# Editing a nanobody against a DUF1795 protein

The surface this nanobody covered was mostly helical, a patch where glutamates and arginines lay among tyrosines and aliphatic side chains. It belonged to a DUF1795 domain-containing protein from Planctomycetia. All structures and binding effects described here were computed, and none was measured.

Target sequence: MNSPILSPLQLGDGDLFGMALLEPGLTSDLSTWTVTIHKHGLLTQTVLVRQPPRYDDQLVVLRQSVPRERIDGLKQIVLEEDLLTFGAFPTLYATDQEQTRLVIHLFGQRVTIDAYGPYFTVECGGSDEDKAKARRYCRLWEAILELTPFTPYGGLR

Starting nanobody: DVQLVESGGGLVHPGGSLRLSCAASGRTSILYIMGWFRQAPGKDREFVAAIRLRVGPTYYADSVQGRFTISRDNDKNSVYLQMNSLKPEDTAVYYCAASDDVGPVYDEDNYDYWGRGTQVTVSS

Structure prediction before any mutation:
């Protein structure tokens, strides 16, 4: 089977942020939807686009410029929500939730947060502390999503 | 600031349908959630349905699951509530609400912007 090439989320030198929807299964690092944002404003998005049969999957790479002000806004969220000391995302016992990843590389620190069902946790987390922690994660997730050209639900912005 | 205006309420027989609309205006780019609450006479206001505008998931109270559908119009900053198979217990004032934060959709306190409401009456 000649499968399309899925890529893991990888941050290069100068990338400050990474975001991904992870494929379920044995190779949880692979993704059909990734975003990186470089300190100089280059946003790079990689999306696996599934088209009608036989000529199905195309890996699309999109690039755009992000104003410095918007990059600074993301840094401010990281500081305000204490995301560099986030630790592990709360555990959920739920099915059919998305597996997500945020990577933050700021101030000489690199933090990876893997979150299963982040929005389900906002609603149904085991404690108020778990729900609040999930909201901190989701605030950065949504701020980066707002900058992306191709959303997880399809379609360009 | 943000203003919300509901429309589409009215009188309908049991088993009937209505479609409520909520138009948002003002600083709508700050909104994360829009939804519907309802209040029957003598009862507390209760959650009905919501949508997370930026990511898309929809949420419903158990009492309306399968009968009501929330949707949005991306171009008009509007949300809709399609209400099918209406029952007398659905009789209430329906309020549109919105939040500028990522919080629980079921929690009334997470919503800072409210419409004035529209009456829905389900009666023989």
């Amino acid at each position: 089977m000649n499968s399309p090439i899925l890529s893991p989320l990888q941050l290069g030198d100068g990338d400050l942020f990474g975001m991904a929807l992870l494929e379920p299964g044995l190779t949880s690092d692979l993704s059909t939807w990734t975003v990186t944002i470089h300190k100089h404003g280059l946003l790079t998005q990689t999306v696996l686009v599934r088209q009608p049969p036989r000529y199905d999957d195309q890996l699309v790479v999109l690039r755009q410029s992000v104003p410095r002000e918007r990059i600074d806004g993301l840094k401010q969220i990281v500081l305000e929500e204490d995301l560099l000391t986030f630790g592990a995302f709360p555990t959920l016992y739920a099915t059919d939730q998305e597996q997500t990843r945020l990577v933050i590389h700021l101030f000489g620190q690199r933090v990876t947060i893997d979150a299963y069902g982040p929005y389900f946790t906002v609603e149904c987390g085991g404690s108020d502390e778990d729900k609040a922690k999930a909201r901190r994660y989701c605030r950065l997730w949504e701020a980066i999503l707002e900058l992306t050209p191709f959303t997880p639900y399809g379609g360009l912005r | 600031d943000v203003q919300l205006v509901e429309s589409g309420g009215g009188l309908v027989h049991p088993g009937g349908s209505l479609r409520l609309s909520c138009a948002a205006s003002g600083r709508t780019s700050i909104l994360y959630i829009m939804g519907w609450f309802r209040q029957a006479p003598g009862k507390d206001r209760e959650f009905v349905a919501a949508i997370r505008l930026r990511v898309g998931p929809t949420y419903y109270a158990d009492s309306v699951q399968g009968r009501f559908t929330i949707s949005r119009d991306n171009d008009k900053n509007s949300v809709y509530l399609q209400m099918n198979s209406l029952k007398p217990e659905d009789t209430a004032v329906y309020y549109c609400a919105a939040s500028d934060d990522v919080g629980p959709v079921y929690d009334e306190d997470n919503y800072d912007y409210w419409g004035r409401g529209t009456q829905v009456t389900v009666s023989s």

Residues are numbered sequentially along each chain, without an antibody numbering scheme. Every edit was made to the nanobody, and each variant was built on and compared with the current lead, the best design up to that point.

## 1. Tyr32→Asn + Asp101→Gln

In the starting design, Tyr32 in CDR1 rested against the target's Glu142, and Asp101 in CDR3 formed a salt bridge with the target's Arg139. The predicted effect of the pair was unfavorable.

The variant could not be placed reliably on the target. Losing an aromatic surface, a negative charge or both could have been responsible.

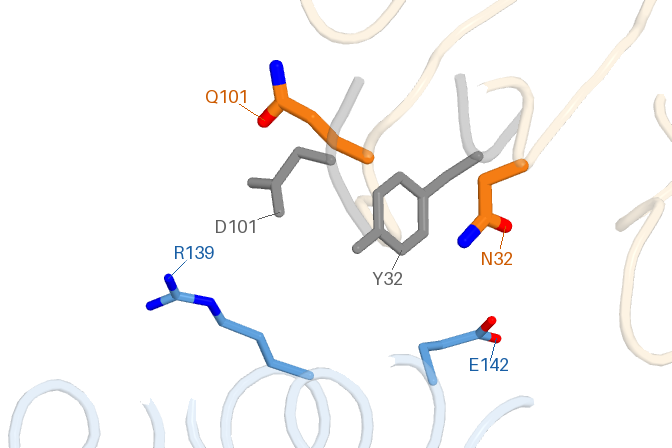
Tyr32→Asn + Asp101→Gln near the target's Arg139 and Glu142, with old side chains in gray, new ones in orange and target residues in blue. Throughout, dashed lines are the polar contacts of just the one model drawn; some don't hold up in repeat predictions, and the text doesn't count them.

## 2. Arg52→Lys

Arg52 in CDR2 lay against the target's Tyr119 and made a salt bridge with its Glu123. In the lysine variant, predicted recognition of the target was far poorer.

No dependable binding arrangement emerged, although the positive charge had been kept. The site probably needed arginine's longer reach and flat guanidinium group, which can lie against a ring while hydrogen bonding to a carboxylate.

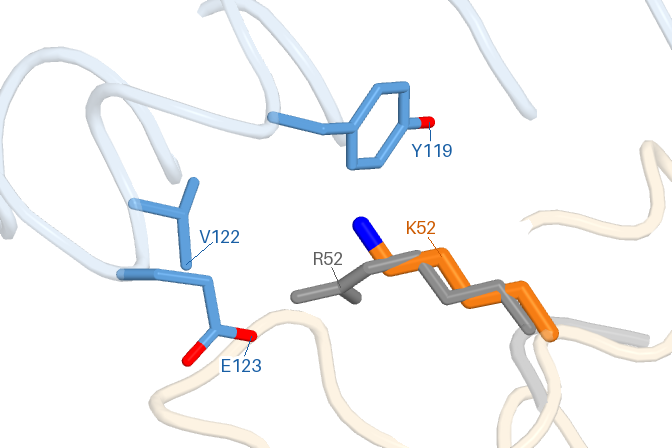
Arg52→Lys, laid onto the earlier design's pose, with the target's Tyr119, Val122 and Glu123.

## 3. Arg54→Ile

Arg54, also in CDR2, formed a salt bridge with the target's Glu146. With isoleucine there, the interface was predicted to bind better, and this variant became the current lead.

Ile54 settled against the target's Glu142, Leu145 and Glu146, while the nanobody's Asp101 switched partners from Arg139 to Arg135. Glutamates have nonpolar stems, and covering these along with a leucine was probably worth more than the ion pair it replaced.

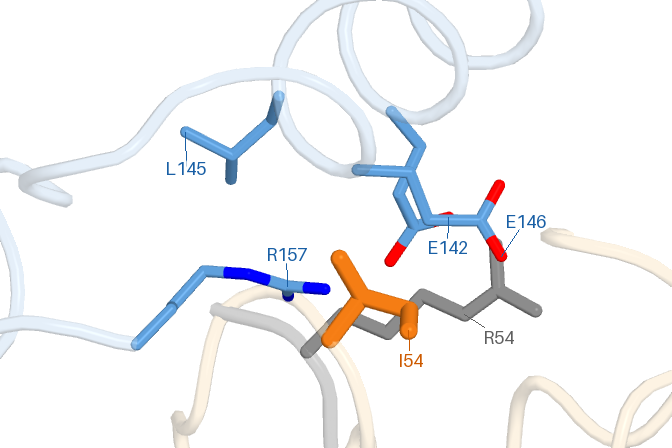
Arg54→Ile beside the target's Glu142, Leu145, Glu146 and Arg157.

## 4. Val105→Ile

Val105 in CDR3 touched the target's Glu123 and hydrogen bonded to it through the backbone. Lengthening it to isoleucine was strongly unfavorable in the prediction.

The modelled complex became too uncertain to read. Isoleucine has the same backbone groups as valine, so one possibility is that its extra carbon crowded the loop out of hydrogen bonding position.

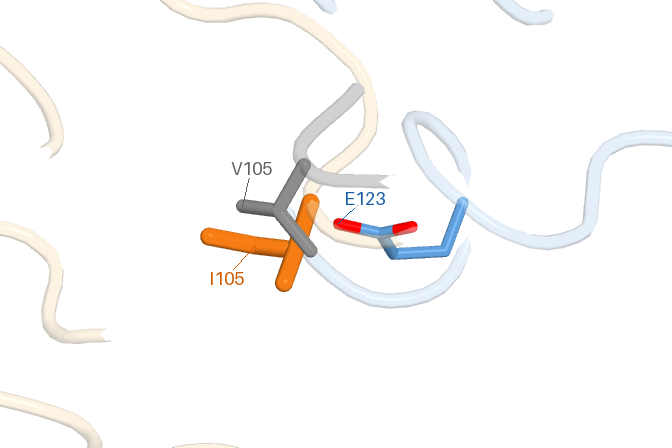
Val105→Ile next to the target's Glu123.

## 5. Pro57→Leu

Pro57 in CDR2 had no consistent contact with the target. In the leucine variant, predicted recognition was better, and it took over as the current lead, carrying Ile54 with it.

Leu57 reached the target's Tyr119 and Tyr153, whose rings offer good surfaces for a hydrophobic side chain. That added contact was the likely source of the gain. Elsewhere, Asp101 returned from the target's Arg135 to Arg139, and Val105 kept its hydrogen bond to Glu123 but no longer pressed against it.

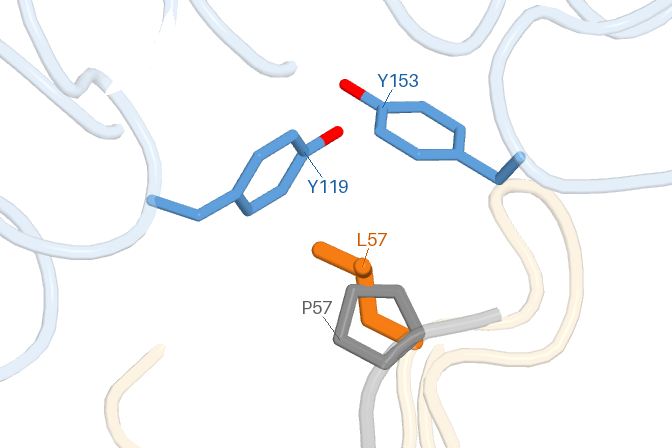
Pro57→Leu with the target's Tyr119 and Tyr153.

## 6. Pro104→Arg

Pro104 in CDR3 sat against the target's Val122. For the arginine variant, the interface was predicted to bind about as well as before, and the edit was not kept.

Arg104 touched the target's Val122, Glu123 and Lys131, but this put its positive charge near that of the lysine. Ile54 also lost touch with the target's Glu142, and Asp101 swung back to Arg135. The gains and costs may simply have cancelled.

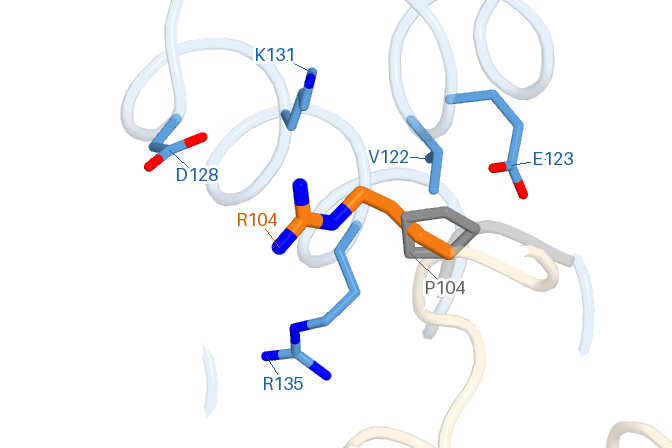
Pro104→Arg among the target's Val122, Glu123, Asp128, Lys131 and Arg135.

## 7. Val102→Ile + Gly103→Met

In CDR3, Val102 contacted the target's Arg139 and Glu142, while Gly103 only skimmed Val122, Glu123 and Arg135. Together the edits were predicted to be favorable, and both joined Ile54 and Leu57 in the current lead.

Ile102 added the target's Cys138 to its contacts, and Met103 lay along Arg135, although Tyr32 eased away from Glu142. The larger nonpolar side chains probably filled space along the helix more completely. Since they arrived together, neither could be credited alone.

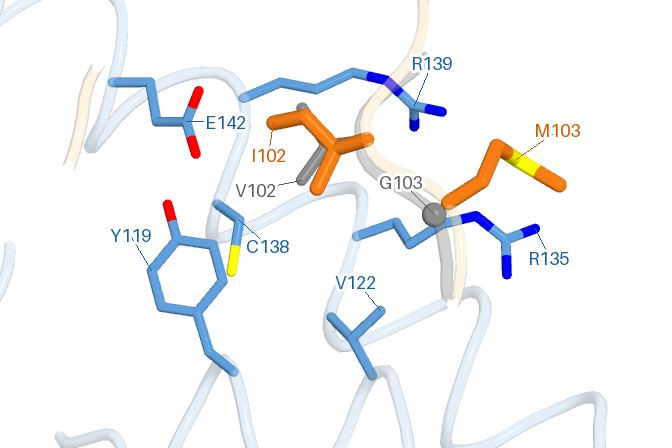
Val102→Ile + Gly103→Met with the target's Tyr119, Val122, Arg135, Cys138, Arg139 and Glu142.

## 8. Arg52→Met

Arg52 still bridged to the target's Glu123 and leaned on its Tyr119. In the methionine variant, recognition was predicted to be much poorer.

The nanobody found no well-defined position on the target. Methionine offered a long, flexible chain without charge, and lysine had offered charge without arginine's shape. Taken together, the results suggested that this site needed both.

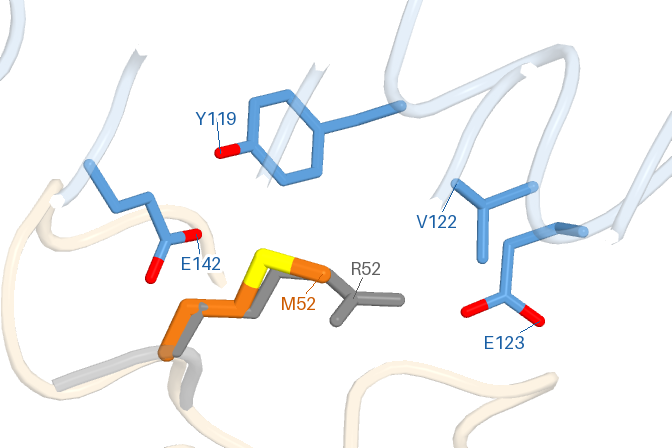
Arg52→Met, overlaid on the earlier design's pose, with the target's Tyr119, Val122, Glu123 and Glu142.

## 9. Ile54→Phe

Ile54 covered the target's Glu142, Leu145 and Glu146. With phenylalanine in its place, the interface was predicted to bind worse, so isoleucine stayed.

Phe54 held on to Glu142 alone. Its neighbors suffered too: Val55 lost the target's Leu145 and Leu57 lost Tyr153, though Tyr32 regained Glu142. The rigid ring seemed to fit less well than a compact branched chain, unsettling the rest of CDR2.

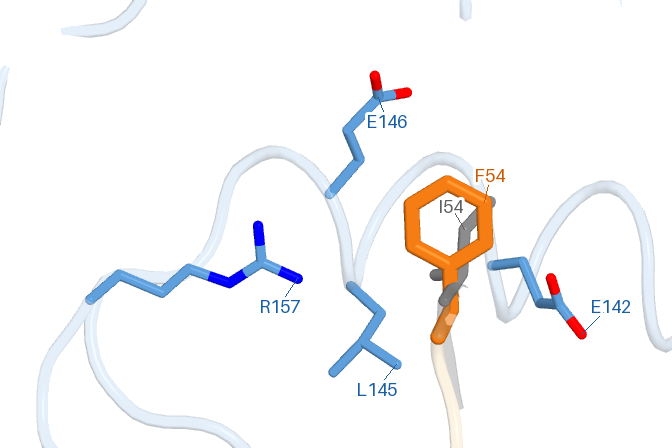
Ile54→Phe beside the target's Glu142, Leu145, Glu146 and Arg157.

## 10. Ile54→Tyr + Met103→Gly

This variant changed Ile54, on the target's Glu142, Leu145 and Glu146, along with Met103, on its Arg135. The predicted effect was very unfavorable.

Tyr54 touched the target's Glu146 and Arg157 but left Glu142 and Leu145, while Gly103 merely grazed Val122 and Glu123. Tyr32 again moved onto Glu142. Like phenylalanine, tyrosine missed the target's leucine, but the penalty could not be divided between that and the loss of methionine.

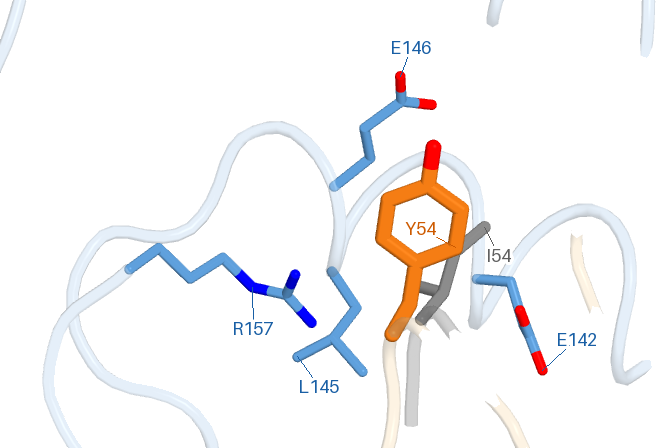
Ile54→Tyr with the target's Glu142, Leu145, Glu146 and Arg157.

## 11. Leu57→Met + Tyr59→Arg

In CDR2, Leu57 lay against the target's Tyr119 and Tyr153, and Tyr59 against its Glu123. In the double variant, predicted recognition was poorer.

Met57 still reached both tyrosines, whereas Arg59 made no lasting contact, despite having the opposite charge to Glu123. Losing the Tyr59 ring was a plausible cause, though methionine may also have fitted less snugly than leucine.

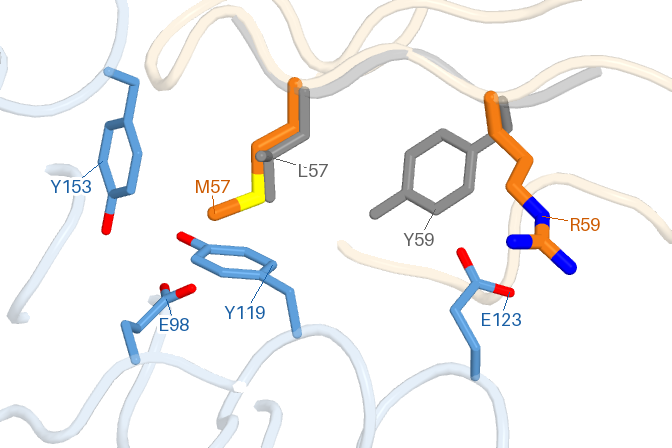
Leu57→Met + Tyr59→Arg with the target's Glu98, Tyr119, Glu123 and Tyr153.

## 12. Tyr106→Lys

Tyr106 in CDR3 also rested on the target's Glu123. For the lysine variant, the interface was predicted to bind much the same, and the current lead was retained.

Lys106 only brushed the glutamate and formed no salt bridge. Apparently the tyrosine's contact contributed little, and a nearby positive charge was not enough to add anything.

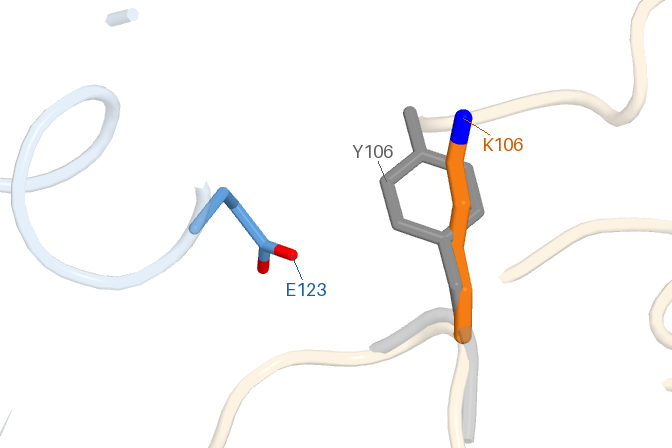
Tyr106→Lys near the target's Glu123.

## 13. Arg52→Val + Leu57→Ser

Both original CDR2 residues touched the target's Tyr119, with Arg52 also pairing with Glu123 and Leu57 reaching Tyr153. Shortening them both was predicted to be highly unfavorable.

No trustworthy placement was found. Given the lysine and methionine results, removing Arg52 might have been enough, so the variant said little about serine at position 57.

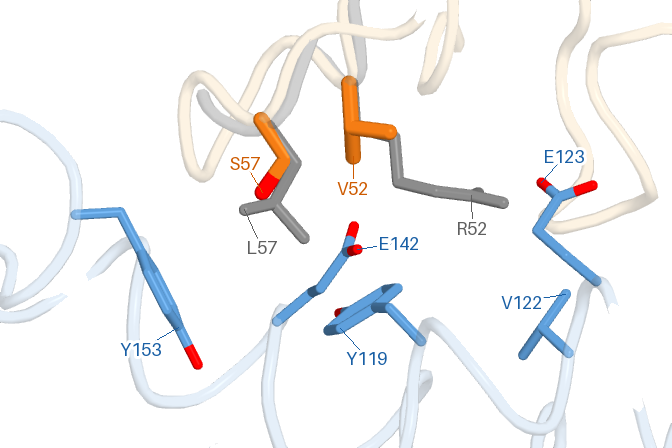
Arg52→Val + Leu57→Ser, laid onto the earlier design's pose, with the target's Tyr119, Val122, Glu123, Glu142 and Tyr153.

## 14. Tyr106→Leu

Tyr106, still against the target's Glu123, was next exchanged for an aliphatic residue. In this variant, predicted recognition was essentially intact, and the edit was not carried forward.

Leu106 made only glancing contact with the glutamate. With aromatic, charged and aliphatic side chains faring alike, this position appeared to be a tolerant one.

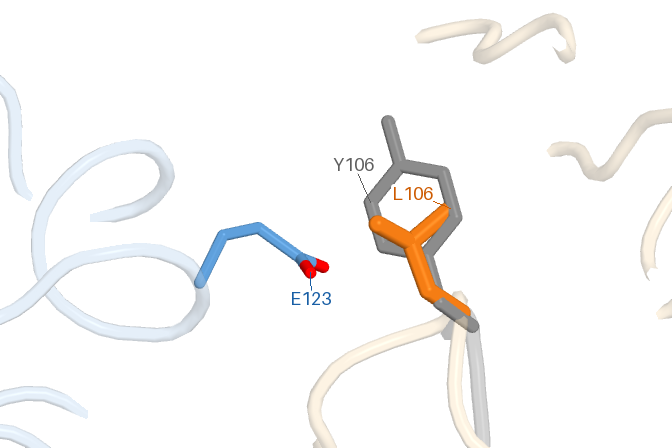
Tyr106→Leu near the target's Glu123.

## 15. Tyr32→Phe + Val55→Leu

In the current lead, Tyr32 hardly reached the target's Glu142, while Val55 in CDR2 nestled among its Tyr119, Glu142, Leu145 and Tyr153. With both edits, the interface was predicted to bind far worse.

Each new side chain kept the partners of the old one, but Ile54 lost the target's Glu142 and Leu57 lost Tyr153. The bulkier leucine may have nudged its neighbors away, although this variant alone could not separate that from the missing hydroxyl at position 32.

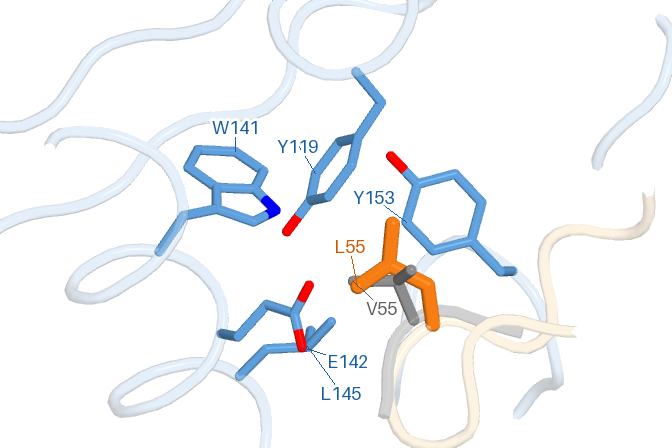
Val55→Leu among the target's Tyr119, Trp141, Glu142, Leu145 and Tyr153.

## 16. Leu57→Asp + Pro104→Leu

Leu57 lay on the target's Tyr119 and Tyr153, and Pro104 on its Val122. The predicted effect of replacing both was sharply unfavorable.

The binding geometry was left unresolved. A carboxylate would be a poor substitute for leucine against aromatic rings, and position 104 had already tolerated arginine. That made Asp57 the likelier culprit, though neither edit was tested alone.

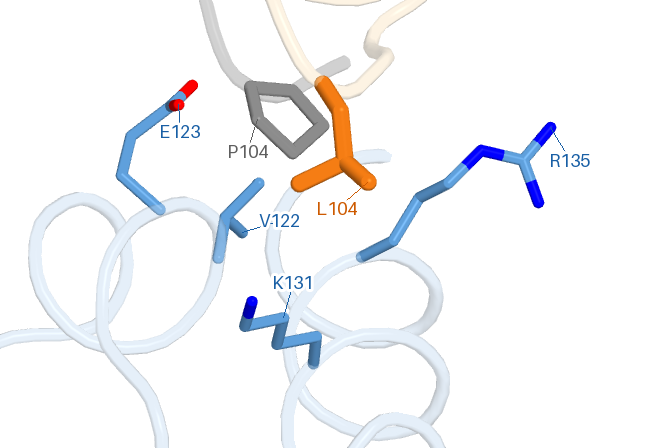
Pro104→Leu with the target's Val122, Glu123, Lys131 and Arg135.

## 17. Val55→Leu

Here Val55, surrounded by the target's Tyr119, Glu142, Leu145 and Tyr153, was the only residue changed. Predicted recognition was poorer, and valine stayed.

Leu55 touched the same residues, so the contacts did not explain the drop, though valine may already have filled the available space. The penalty was smaller than in variant 15, suggesting that Tyr32→Phe had added to the loss there.

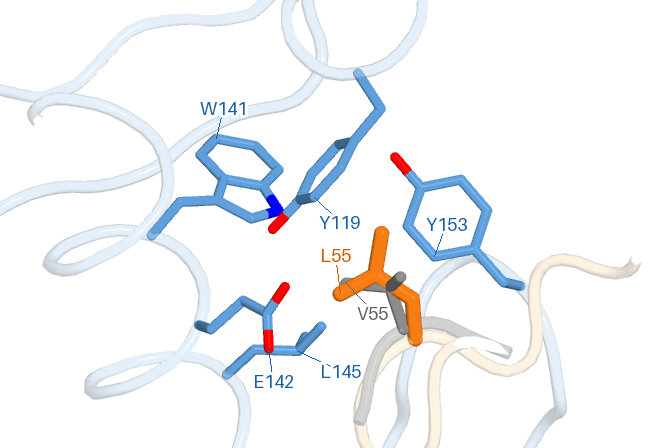
Val55→Leu on its own, with the target's Tyr119, Trp141, Glu142, Leu145 and Tyr153.

## What this target wants from a binder

The best design overall was variant 7, carrying Arg54→Ile + Pro57→Leu + Val102→Ile + Gly103→Met. It was predicted to bind far better than the starting nanobody, with a confidently modelled interface.

Final nanobody: DVQLVESGGGLVHPGGSLRLSCAASGRTSILYIMGWFRQAPGKDREFVAAIRLIVGLTYYADSVQGRFTISRDNDKNSVYLQMNSLKPEDTAVYYCAASDDIMPVYDEDNYDYWGRGTQVTVSS

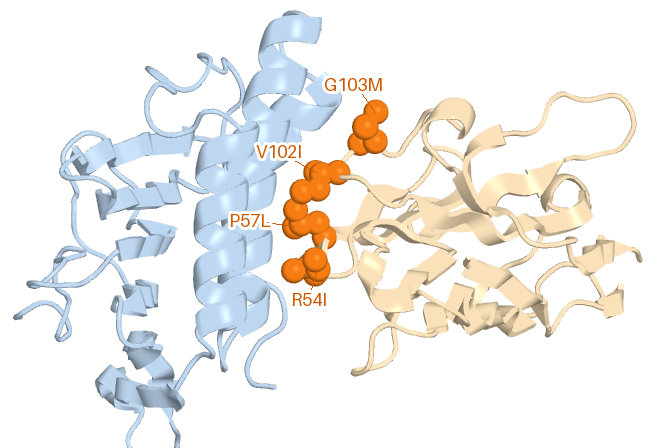
The final complex, with the target in pale blue, the nanobody in pale orange and the side chains that differ from the start as orange spheres.

The predictions favored a precise polar anchor at the target's Glu123: a salt bridge from Arg52 and a backbone hydrogen bond from Val105, with Tyr59 alongside. The best design also retained Asp101 opposite the target's Arg139, although its contribution was never isolated.

Around that anchor, they favored well-sized aliphatic side chains. In CDR2, Ile54, Val55 and Leu57 covered the target's Tyr119, Leu145 and Tyr153 and the neighboring Glu142 and Glu146. In CDR3, Ile102 and Met103, favored as a pair, lay along its Arg135, Cys138, Arg139 and Glu142. Position 106 was forgiving, and position 104 accepted arginine without benefit.

The predictions argued against replacing Arg52, even with lysine, putting a ring at position 54, or enlarging Val55 or Val105. Paired edits also cast doubt on changing Tyr32 or making position 57 polar. Charged as this surface was, the modelled gains came from nonpolar side chains that fitted it closely.